The target is endoribonuclease YbeY from Gemmatimonadota.

Target sequence: MLMGVARRVLAWERAPAGSRVEITLLSAAAMRRLNRRATGRRGLTDVIAYALPQPDGRLVGDVYICPAAAARVARNGVGMNEELMRLAVHGTLHVLGYDHPESARRTRSAMWRLQERYVQRLVRSRR

Starting nanobody, numbered sequentially along the chain: QVQLQESGGGLVQAGGSLRLSCAASGRTFGIILMGWYRQAPGKERELVATIFPSGAARYADSVRGRFTIARDNAKNTVYLQMNSLNPEDTAVYYCNALSVNEVTGDLTDYWGQGTQVTVSS

Computed backbone of the complex, before any changes:
């Protein structure tokens, strides 16, 4: 499911042919460990994304998602599958070079609006 | 289970270079992070460099600009090119692989046996 989400976002964004994103699910304990090793930060996060642009313009990215953290923020009427899709879209947009403020203004960013459009598109296509 | 096999350590003069290699075998499909750590006598094991499957890398400040980590995903092998070596780089260097259990999402560290790097003045 989530790898297909990443592939669709890459296609919608017209990423160079051969671009790819690998998605890995981690426990809460594992995500805390990875966050410390990768960023030096302590604590839990719901997604970590890294990318290395290739010399030929392709993007290769790594996305790590914590389902337990996603479950804690899942809203009334929003299922776990939708929240996981949202994190996959979010991570893939970061691999593509999108960014957002770390503050409460995150949900007003262009990246957030694009993310939500893609999530809605994915939810509709599953019907 | 992942097995790590290191090579390339040894004795080198200050200012010289060495290239360490570490090949992973076994259940390698879960490996997400590979890297090198080192431990000098009387000191704690410290990060030298780590690398994601994408090639994104992190270095300790003490080696930035002198050491380069590279990864060959097809061979499950990580390399550490060490240039401009000085006596403070003398340590046992350990290969590390961080692997995910796809069922639980938990991480397991795997370690090599270590290879001695000695830099003489």
């Amino acid at each position: 499911m989530l790898m297909g989400v990443a592939r669709r976002v890459l296609a919608w964004e017209r990423a160079p042919a051969g671009s790819r994103v690998e998605i890995t699910l981690l426990s809460a304990a594992a995500m805390r460990r990875l966050n410390r090793r990768a960023t030096g930060r302590r604590g839990l996060t719901d997604v970590i994304a890294y990318a290395l642009p290739q010399p030929d313009g392709r993007l290769v990215g790594d996305v790590y998602i914590c389902p337990a953290a996603a479950a804690r923020v899942a809203r009334n009427g929003v299922g776990m599958n939708e929240e996981l899709m949202r994190l996959a879209v979010h991570g893939t947009l970061h691999v593509l070079g999108y960014d957002h403020p770390e503050s409460a203004r995150r949900t007003r960013s262009a990246m957030w609006r694009l993310q939500e459009r893609y999530v809605q598109r994915l939810v509709r296509s599953r019907r | 289970q992942v097995q790590l096999q290191e090579s390339g350590g040894g004795l080198v003069q200050a200012g010289g270079s060495l290239r360490l290699s570490c090949a992973a075998s076994g259940r390698t499909f879960g490996i997400i992070l590979m890297g090198w750590y080192r431990q000098a006598p009387g000191k704690e094991r410290e990060l030298v460099a780590t690398i994601f499957p994408s090639g994104a890398a992190r270095y300790a400040d003490s080696v930035r600009g002198r050491f380069t980590i590279a990864r060959d995903n097809a061979k499950n092998t990580v390399y550490l090119q060490m240039n401009s070596l000085n006596p403070e780089d003398t340590a046992v260097y350990y290969c590390n692989a961080l692997s995910v259990n796809e069922v639980t999402g938990d991480l397991t560290d795997y370690w090599g046996q270590g290879t001695q790097v000695t830099v003489s003045s």

Every structure and binding outcome here is a computational prediction, not a measurement.

## Variant 1: Gly55→Leu + Leu107→Gln

In the starting nanobody, our first parent, Gly55 in CDR2 only grazes the target's Leu52. Leu107 in CDR3 rests against target Leu26, Ala30 and Arg33, and its backbone hydrogen-bonds to that arginine.

Predicted engagement of the target wanes sharply, and the parent stays. No reliable bound structure emerges. Glutamine may be too polar for this largely hydrophobic patch, though the loss of a flexible glycine could also be responsible.

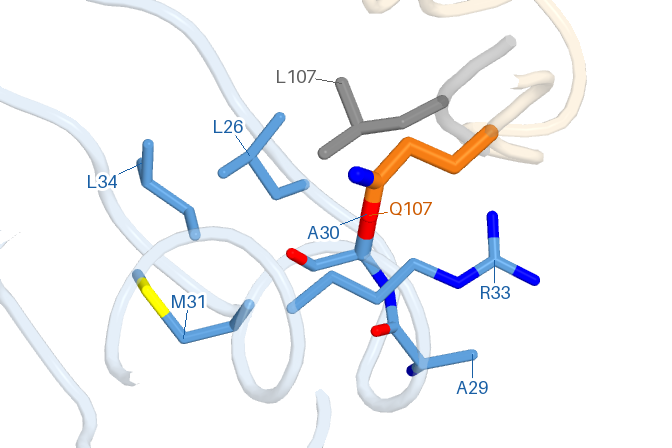
Leu107→Gln near target Leu26, Ala30 and Arg33, with the old side chain gray, the new one orange and target residues blue. Here and below, any dashes link polar atoms that lie close in one sampled model; the text goes by what most predictions agree on, which may be fewer bonds.

## Variant 2: Ser54→Trp + Arg58→Gln

Both positions are in CDR2. Ser54 lies against target Val60 and Gly61 and hydrogen-bonds to Asp62, while Arg58 bonds to the backbone of target Arg36 and Arg37.

Relative to the parent, modelled binding deteriorates badly, with no dependable placement on the target. Tryptophan may be too large for the serine's site, but its effect cannot be separated from the glutamine's.

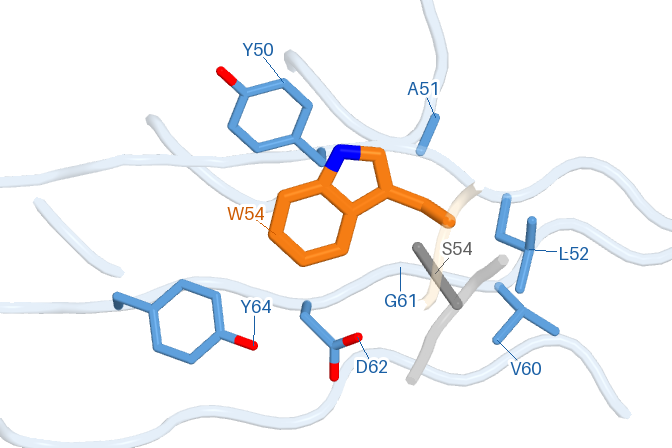
Ser54→Trp near target Val60, Gly61 and Asp62.

## Variant 3: Arg58→Tyr + Glu102→Tyr

Arg58 again starts out bonded to the backbone of target Arg36 and Arg37. Glu102 in CDR3 has no lasting contact.

The predicted direction for binding is upward, and this variant becomes the parent. Tyr58 lies across target Ala38, Thr39 and Gly40, where a helix ends, and Tyr102 reaches target Thr24. The binder's Leu33 gains target Leu34, its Leu47 meets target Arg37, and its Thr50 hydrogen-bonds to that arginine's backbone. Ser54 leaves target Val60 and Gly61.

A flat ring plausibly covers the small residues at the helix end well, and dropping a positive charge may help beside an arginine-rich surface. Either tyrosine could be behind the gain.

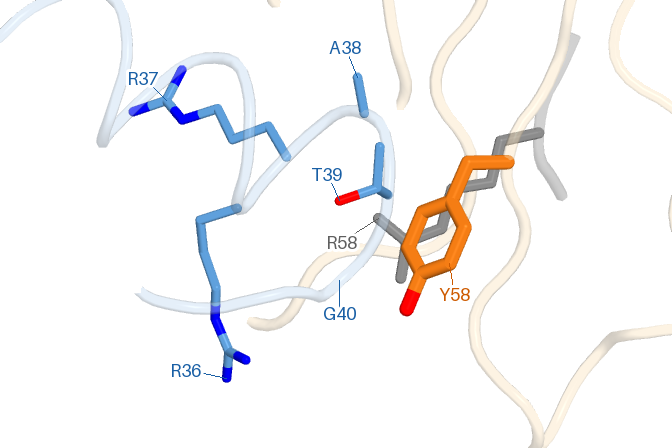
Arg58→Tyr beside target Arg36 through Gly40.

## Variant 4: Ala56→Phe + Leu98→Phe

Ala56 in CDR2 touches the target's Tyr50, and Leu98 in CDR3 leans on target Arg37.

Expected affinity is greatly lowered, so neither change is kept. Phe56 still meets target Tyr50, Phe98 touches both Arg33 and Arg37, and the binder's framework Tyr37 also reaches target Arg37. However, binder Leu47 loses target Arg37, and Leu107 no longer lies against target Arg33. The rings may be displacing their neighbours, so added contacts need not mean a better fit.

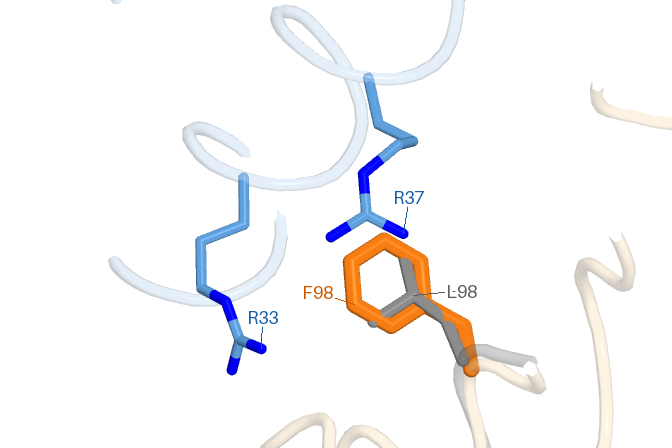
Leu98→Phe beside target Arg33 and Arg37.

## Variant 5: Ile32→Tyr + Thr104→Tyr

Ile32 in CDR1 sits against target Leu34 and Tyr64, between a helix and a strand. Thr104 in CDR3 just brushes target Ser27.

Computed engagement falls steeply, no convincing complex forms, and the parent stands. I suspect the isoleucine's niche is too tight for a ring, although Tyr104 could contribute.

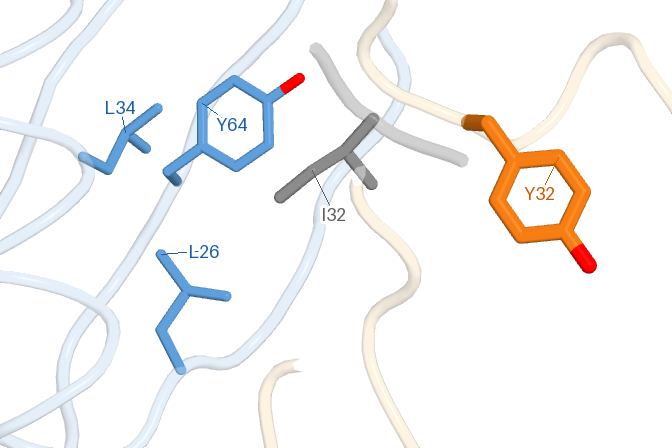
Ile32→Tyr among target Leu26, Leu34 and Tyr64.

## Variant 6: Tyr58→Trp + Leu107→Tyr

Tyr58 covers target Ala38, Thr39 and Gly40. Leu107 contacts target Ala30 and Arg33, with a backbone hydrogen bond to the latter.

Against the parent, predicted binding is far weaker, and the variant cannot be placed with confidence. Together with variant 1, this suggests that position 107 suits a compact hydrophobic side chain better than a polar or bulky one. Each time, though, another change comes along, here a larger ring at 58.

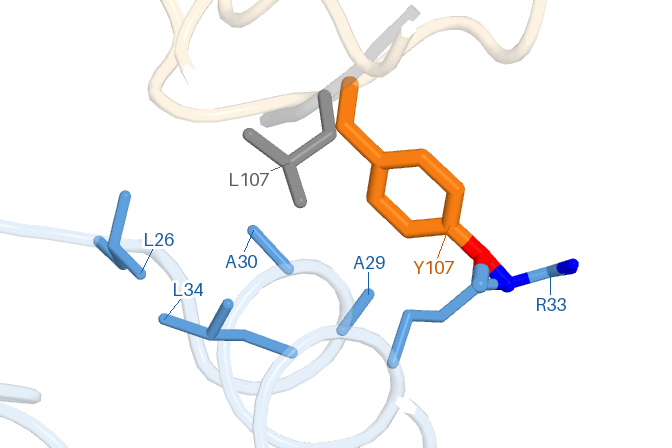
Leu107→Tyr near target Leu26, Ala30, Arg33 and Leu34.

## Variant 7: Ser54→Leu + Val100→Trp

Ser54 hydrogen-bonds to target Asp62, and Val100 in CDR3 touches the strand residue Thr24 of the target.

Modelled binding heads steeply downward, leaving the parent in place. Leu54 now contacts target Leu52 and Trp100 contacts target Leu26, but the bonds to Asp62 are gone. So are the hydrogen bonds from binder Gly105 and Asp106 to target Ser27. The tryptophan may push CDR3 off that loop, and leucine, like tryptophan earlier, cannot replace the serine's hydroxyl.

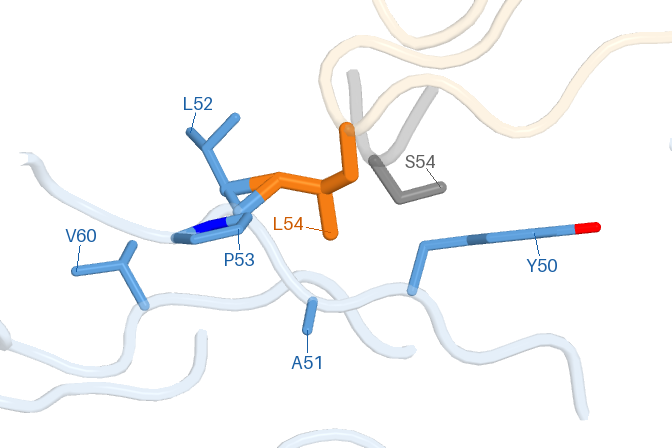
Ser54→Leu near target Tyr50, Ala51 and Leu52, with the parent superimposed on the variant's pose.

## Variant 8: Leu33→Phe + Val100→Glu

Leu33 in CDR1 nestles against the target helix at Leu34 and Arg37. Val100 rests on target Thr24.

The affinity predicted for this variant is much lower, with no trustworthy binding mode, and it is dropped. Phenylalanine could crowd the helix, while glutamate puts a charge where a small nonpolar group sat. Either might be enough.

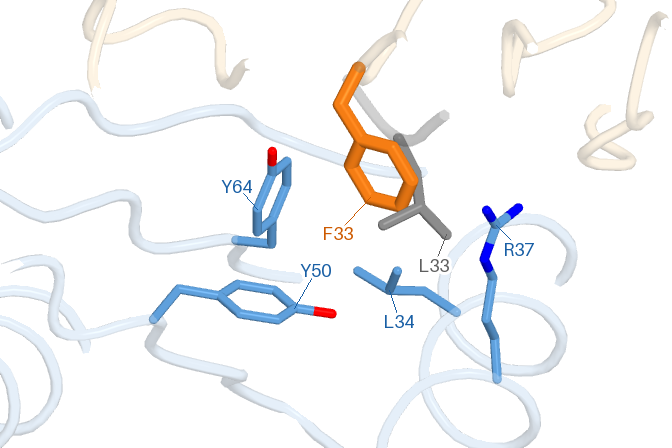
Leu33→Phe near target Leu34, Arg37, Tyr50 and Tyr64.

## Variant 9: Leu98→Lys + Asp106→Pro

In the parent's CDR3, Leu98 touches target Arg37 and Asp106 hydrogen-bonds to target Ser27.

Engagement is predicted to wane severely, and the parent is retained. There is no reliable complex to inspect, but lysine would bring a positive charge close to the target's arginines. Proline also removes a negative charge and constrains the loop.

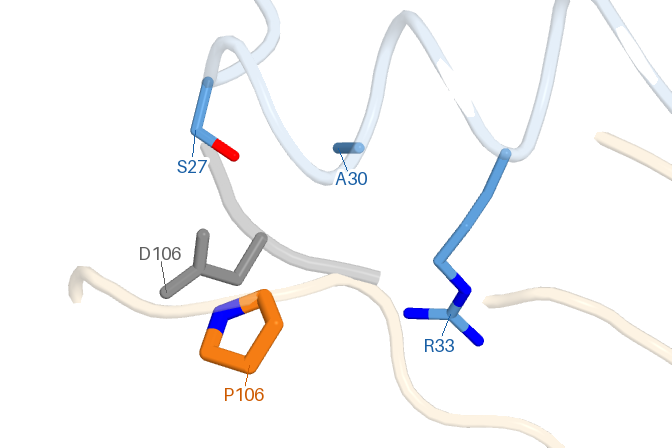
Asp106→Pro near target Ser27, Ala30 and Arg33, with the variant superimposed on the parent's pose.

## Variant 10: Thr50→Ile + Leu98→Arg

Both binder residues address target Arg37. Thr50, at the start of CDR2, hydrogen-bonds to its backbone, and Leu98 lies against it.

Compared with the parent, computed binding deteriorates heavily and no clear docking arrangement is found. Isoleucine lacks the threonine's hydroxyl, and arginine would face like charges. Phe, Lys and Arg at 98 all appear in weaker variants, which hints that leucine's size and neutrality both matter, though none is tested alone.

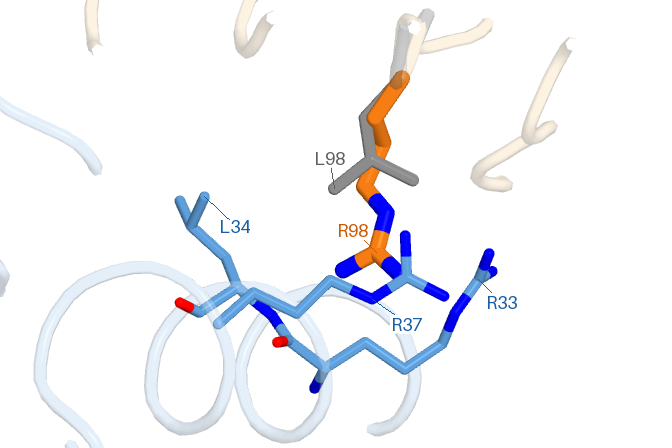
Leu98→Arg near target Arg33, Leu34 and Arg37, with the variant superimposed on the parent's pose.

## Variant 11: Ile32→Trp + Val100→Met

Ile32 contacts target Leu34 and Tyr64, and Val100 contacts target Thr24.

The expected direction is sharply downward, without a credible bound structure, so the parent remains. Both changes swap a short, branched side chain for a larger one, and overfilling this part of the interface is a plausible cause.

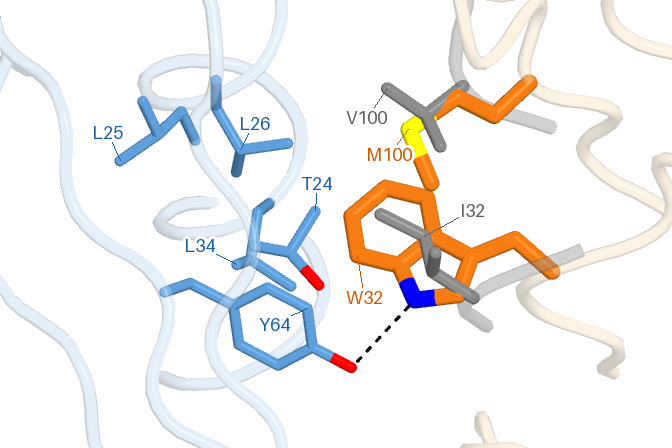
Ile32→Trp + Val100→Met near target Thr24, Leu26, Leu34 and Tyr64.

## Variant 12: Ile32→Leu + Asp109→Glu

These are conservative changes. Ile32 touches target Leu34 and Tyr64, while Asp109 in CDR3 forms salt bridges with target Arg33 and Arg37.

Predicted affinity is lowered a great deal, and neither change carries forward. Glu109 keeps the salt bridges, but Leu32 contacts target Thr24 instead of the isoleucine's partners. Binder Leu47 and Thr50 lose target Arg37, and Ala56 loses target Tyr50.

Leucine is the same size as isoleucine, so shape may matter at 32 as well as bulk. Alternatively, the longer glutamate may shift the whole binder to preserve its salt bridges.

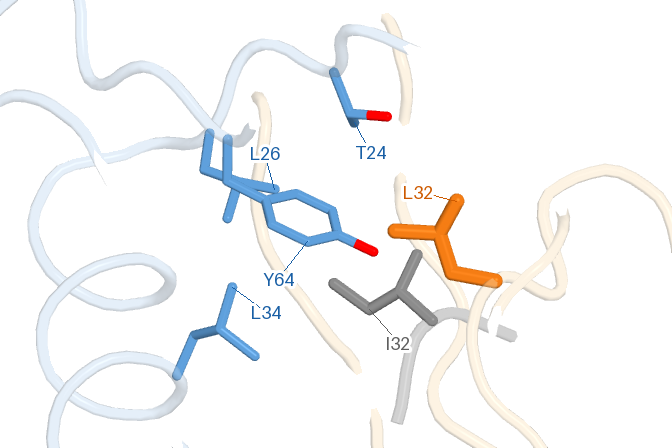
Ile32→Leu among target Thr24, Leu26, Leu34 and Tyr64.

## Variant 13: Thr104→Asp + Gly105→Gln

Thr104 makes only glancing contact with target Ser27. Gly105 hydrogen-bonds to that serine through its backbone, including a backbone-to-backbone bond.

Modelled engagement intensifies, and this is the new parent. Gln105 preserves those bonds and adds contact with target Leu25 and Leu26, while Asp104 has no persistent partner. Binder Leu33 gains target Ala38 and Pro53 gains target Tyr50. In exchange, Phe52 loses target Tyr64, Ala56 loses target Tyr50, and Asp106 releases target Ser27.

Glutamine seems to cover strand surface that glycine leaves bare. The aspartate might also help through its charge, so the credit stays with the pair.

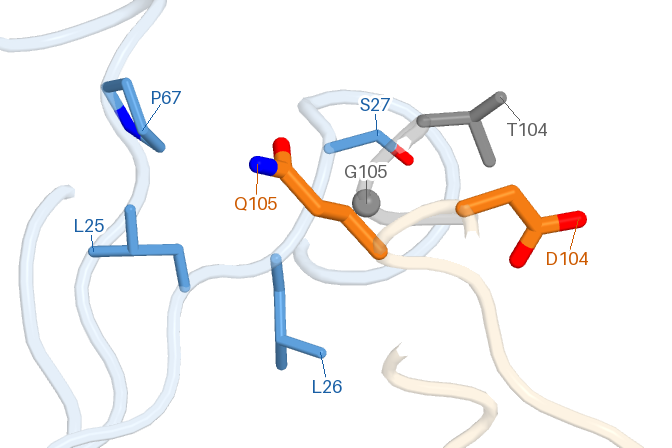
Thr104→Asp + Gly105→Gln near target Leu25, Leu26 and Ser27.

## Variant 14: Phe52→Asn

Phe52 in CDR2 lies against target Leu34, Ala38 and Tyr50.

Relative to the parent, predicted binding improves, and the change is kept. Asn52 touches only target Tyr50, but binder Ile32 now reaches that tyrosine too. Ser54 gives up its own contact with it and hydrogen-bonds to the backbone of target Ala51. Leu107 regains target Leu26, while Leu47 loses target Arg37.

Since this change comes alone, the gain belongs to it. The smaller side chain probably lets the neighbouring residues settle against the target, outweighing the hydrophobic contact lost.

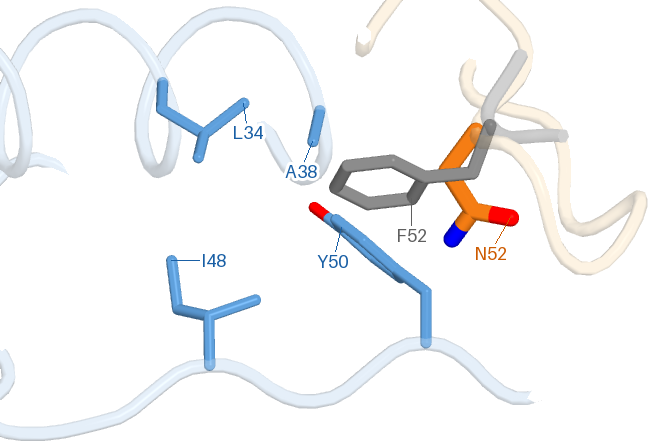
Phe52→Asn near target Leu34, Ala38 and Tyr50.

## Variant 15: Thr50→Asp

The binder's Thr50 hydrogen-bonds to the backbone of target Arg37.

Computed binding turns strongly downward, no dependable complex appears, and the parent stays. An acid near an arginine sounds attractive, but the partner here is the backbone. Threonine's hydroxyl can donate a hydrogen bond to a carbonyl, which neither a charged aspartate nor the isoleucine of variant 10 can do. Burying the charge may cost more still.

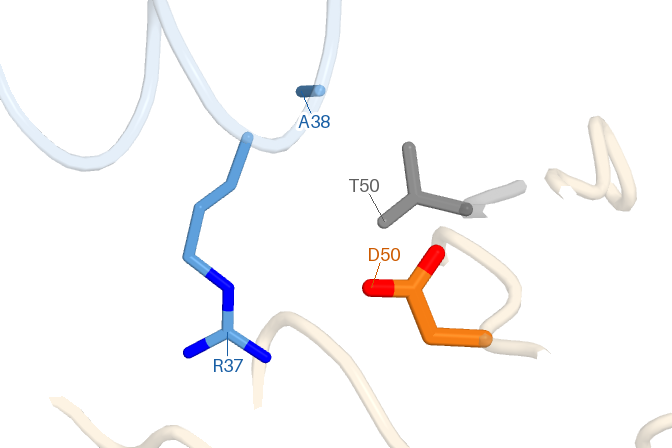
Thr50→Asp beside target Arg37 and Ala38.

## What the predictions favor

The best design is variant 14, which carries Phe52→Asn + Arg58→Tyr + Glu102→Tyr + Thr104→Asp + Gly105→Gln. It is predicted to bind far better than the starting nanobody, with a confidently modelled interface.

Final sequence: QVQLQESGGGLVQAGGSLRLSCAASGRTFGIILMGWYRQAPGKERELVATINPSGAAYYADSVRGRFTIARDNAKNTVYLQMNSLNPEDTAVYYCNALSVNYVDQDLTDYWGQGTQVTVSS

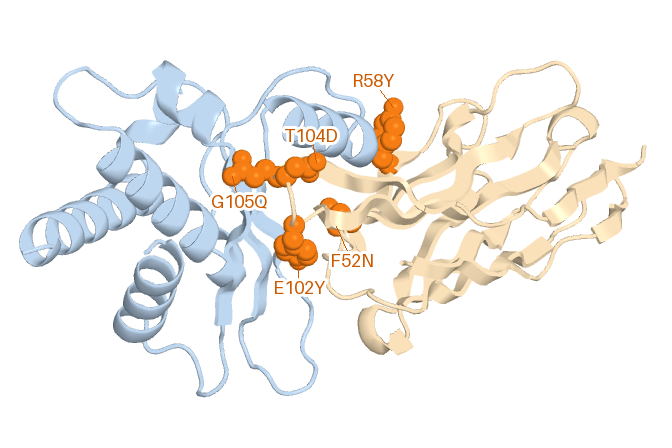
The whole final complex, with the target pale blue, the binder pale orange and side chains that differ from the start as orange spheres.

Along the target helix from Ala30 to Ala38, the predictions favor medium-sized aliphatic side chains. Binder Ile32, Leu33, Leu98 and Leu107 all converge on target Leu34, and Val100 covers Thr24 on the nearby strand. Acidic residues complement the helix's arginines: binder Asp109 pairs with target Arg33 and Arg37, and Asp106 with Arg33.

Around these sit specific hydrogen bonds. Binder Thr50 and Ser54 offer small, neutral hydroxyls to the backbone of target Arg37 and Ala51, and the backbone of Gln105 holds target Ser27 while the residue covers Leu25 and Leu26. Tyrosine at 58 suits the helix end, and asparagine at 52 does better than phenylalanine beside target Tyr50. Tyr102 and Asp104 have no steady contacts in the final model, so their roles remain uncertain.

The predictions argue against aromatic rings at the aliphatic positions, positive charge at 98, large hydrophobic residues at 54 and aspartate at 50. Only the findings on Asn52 and Asp50 come from single changes, so treat the other preferences as inferences.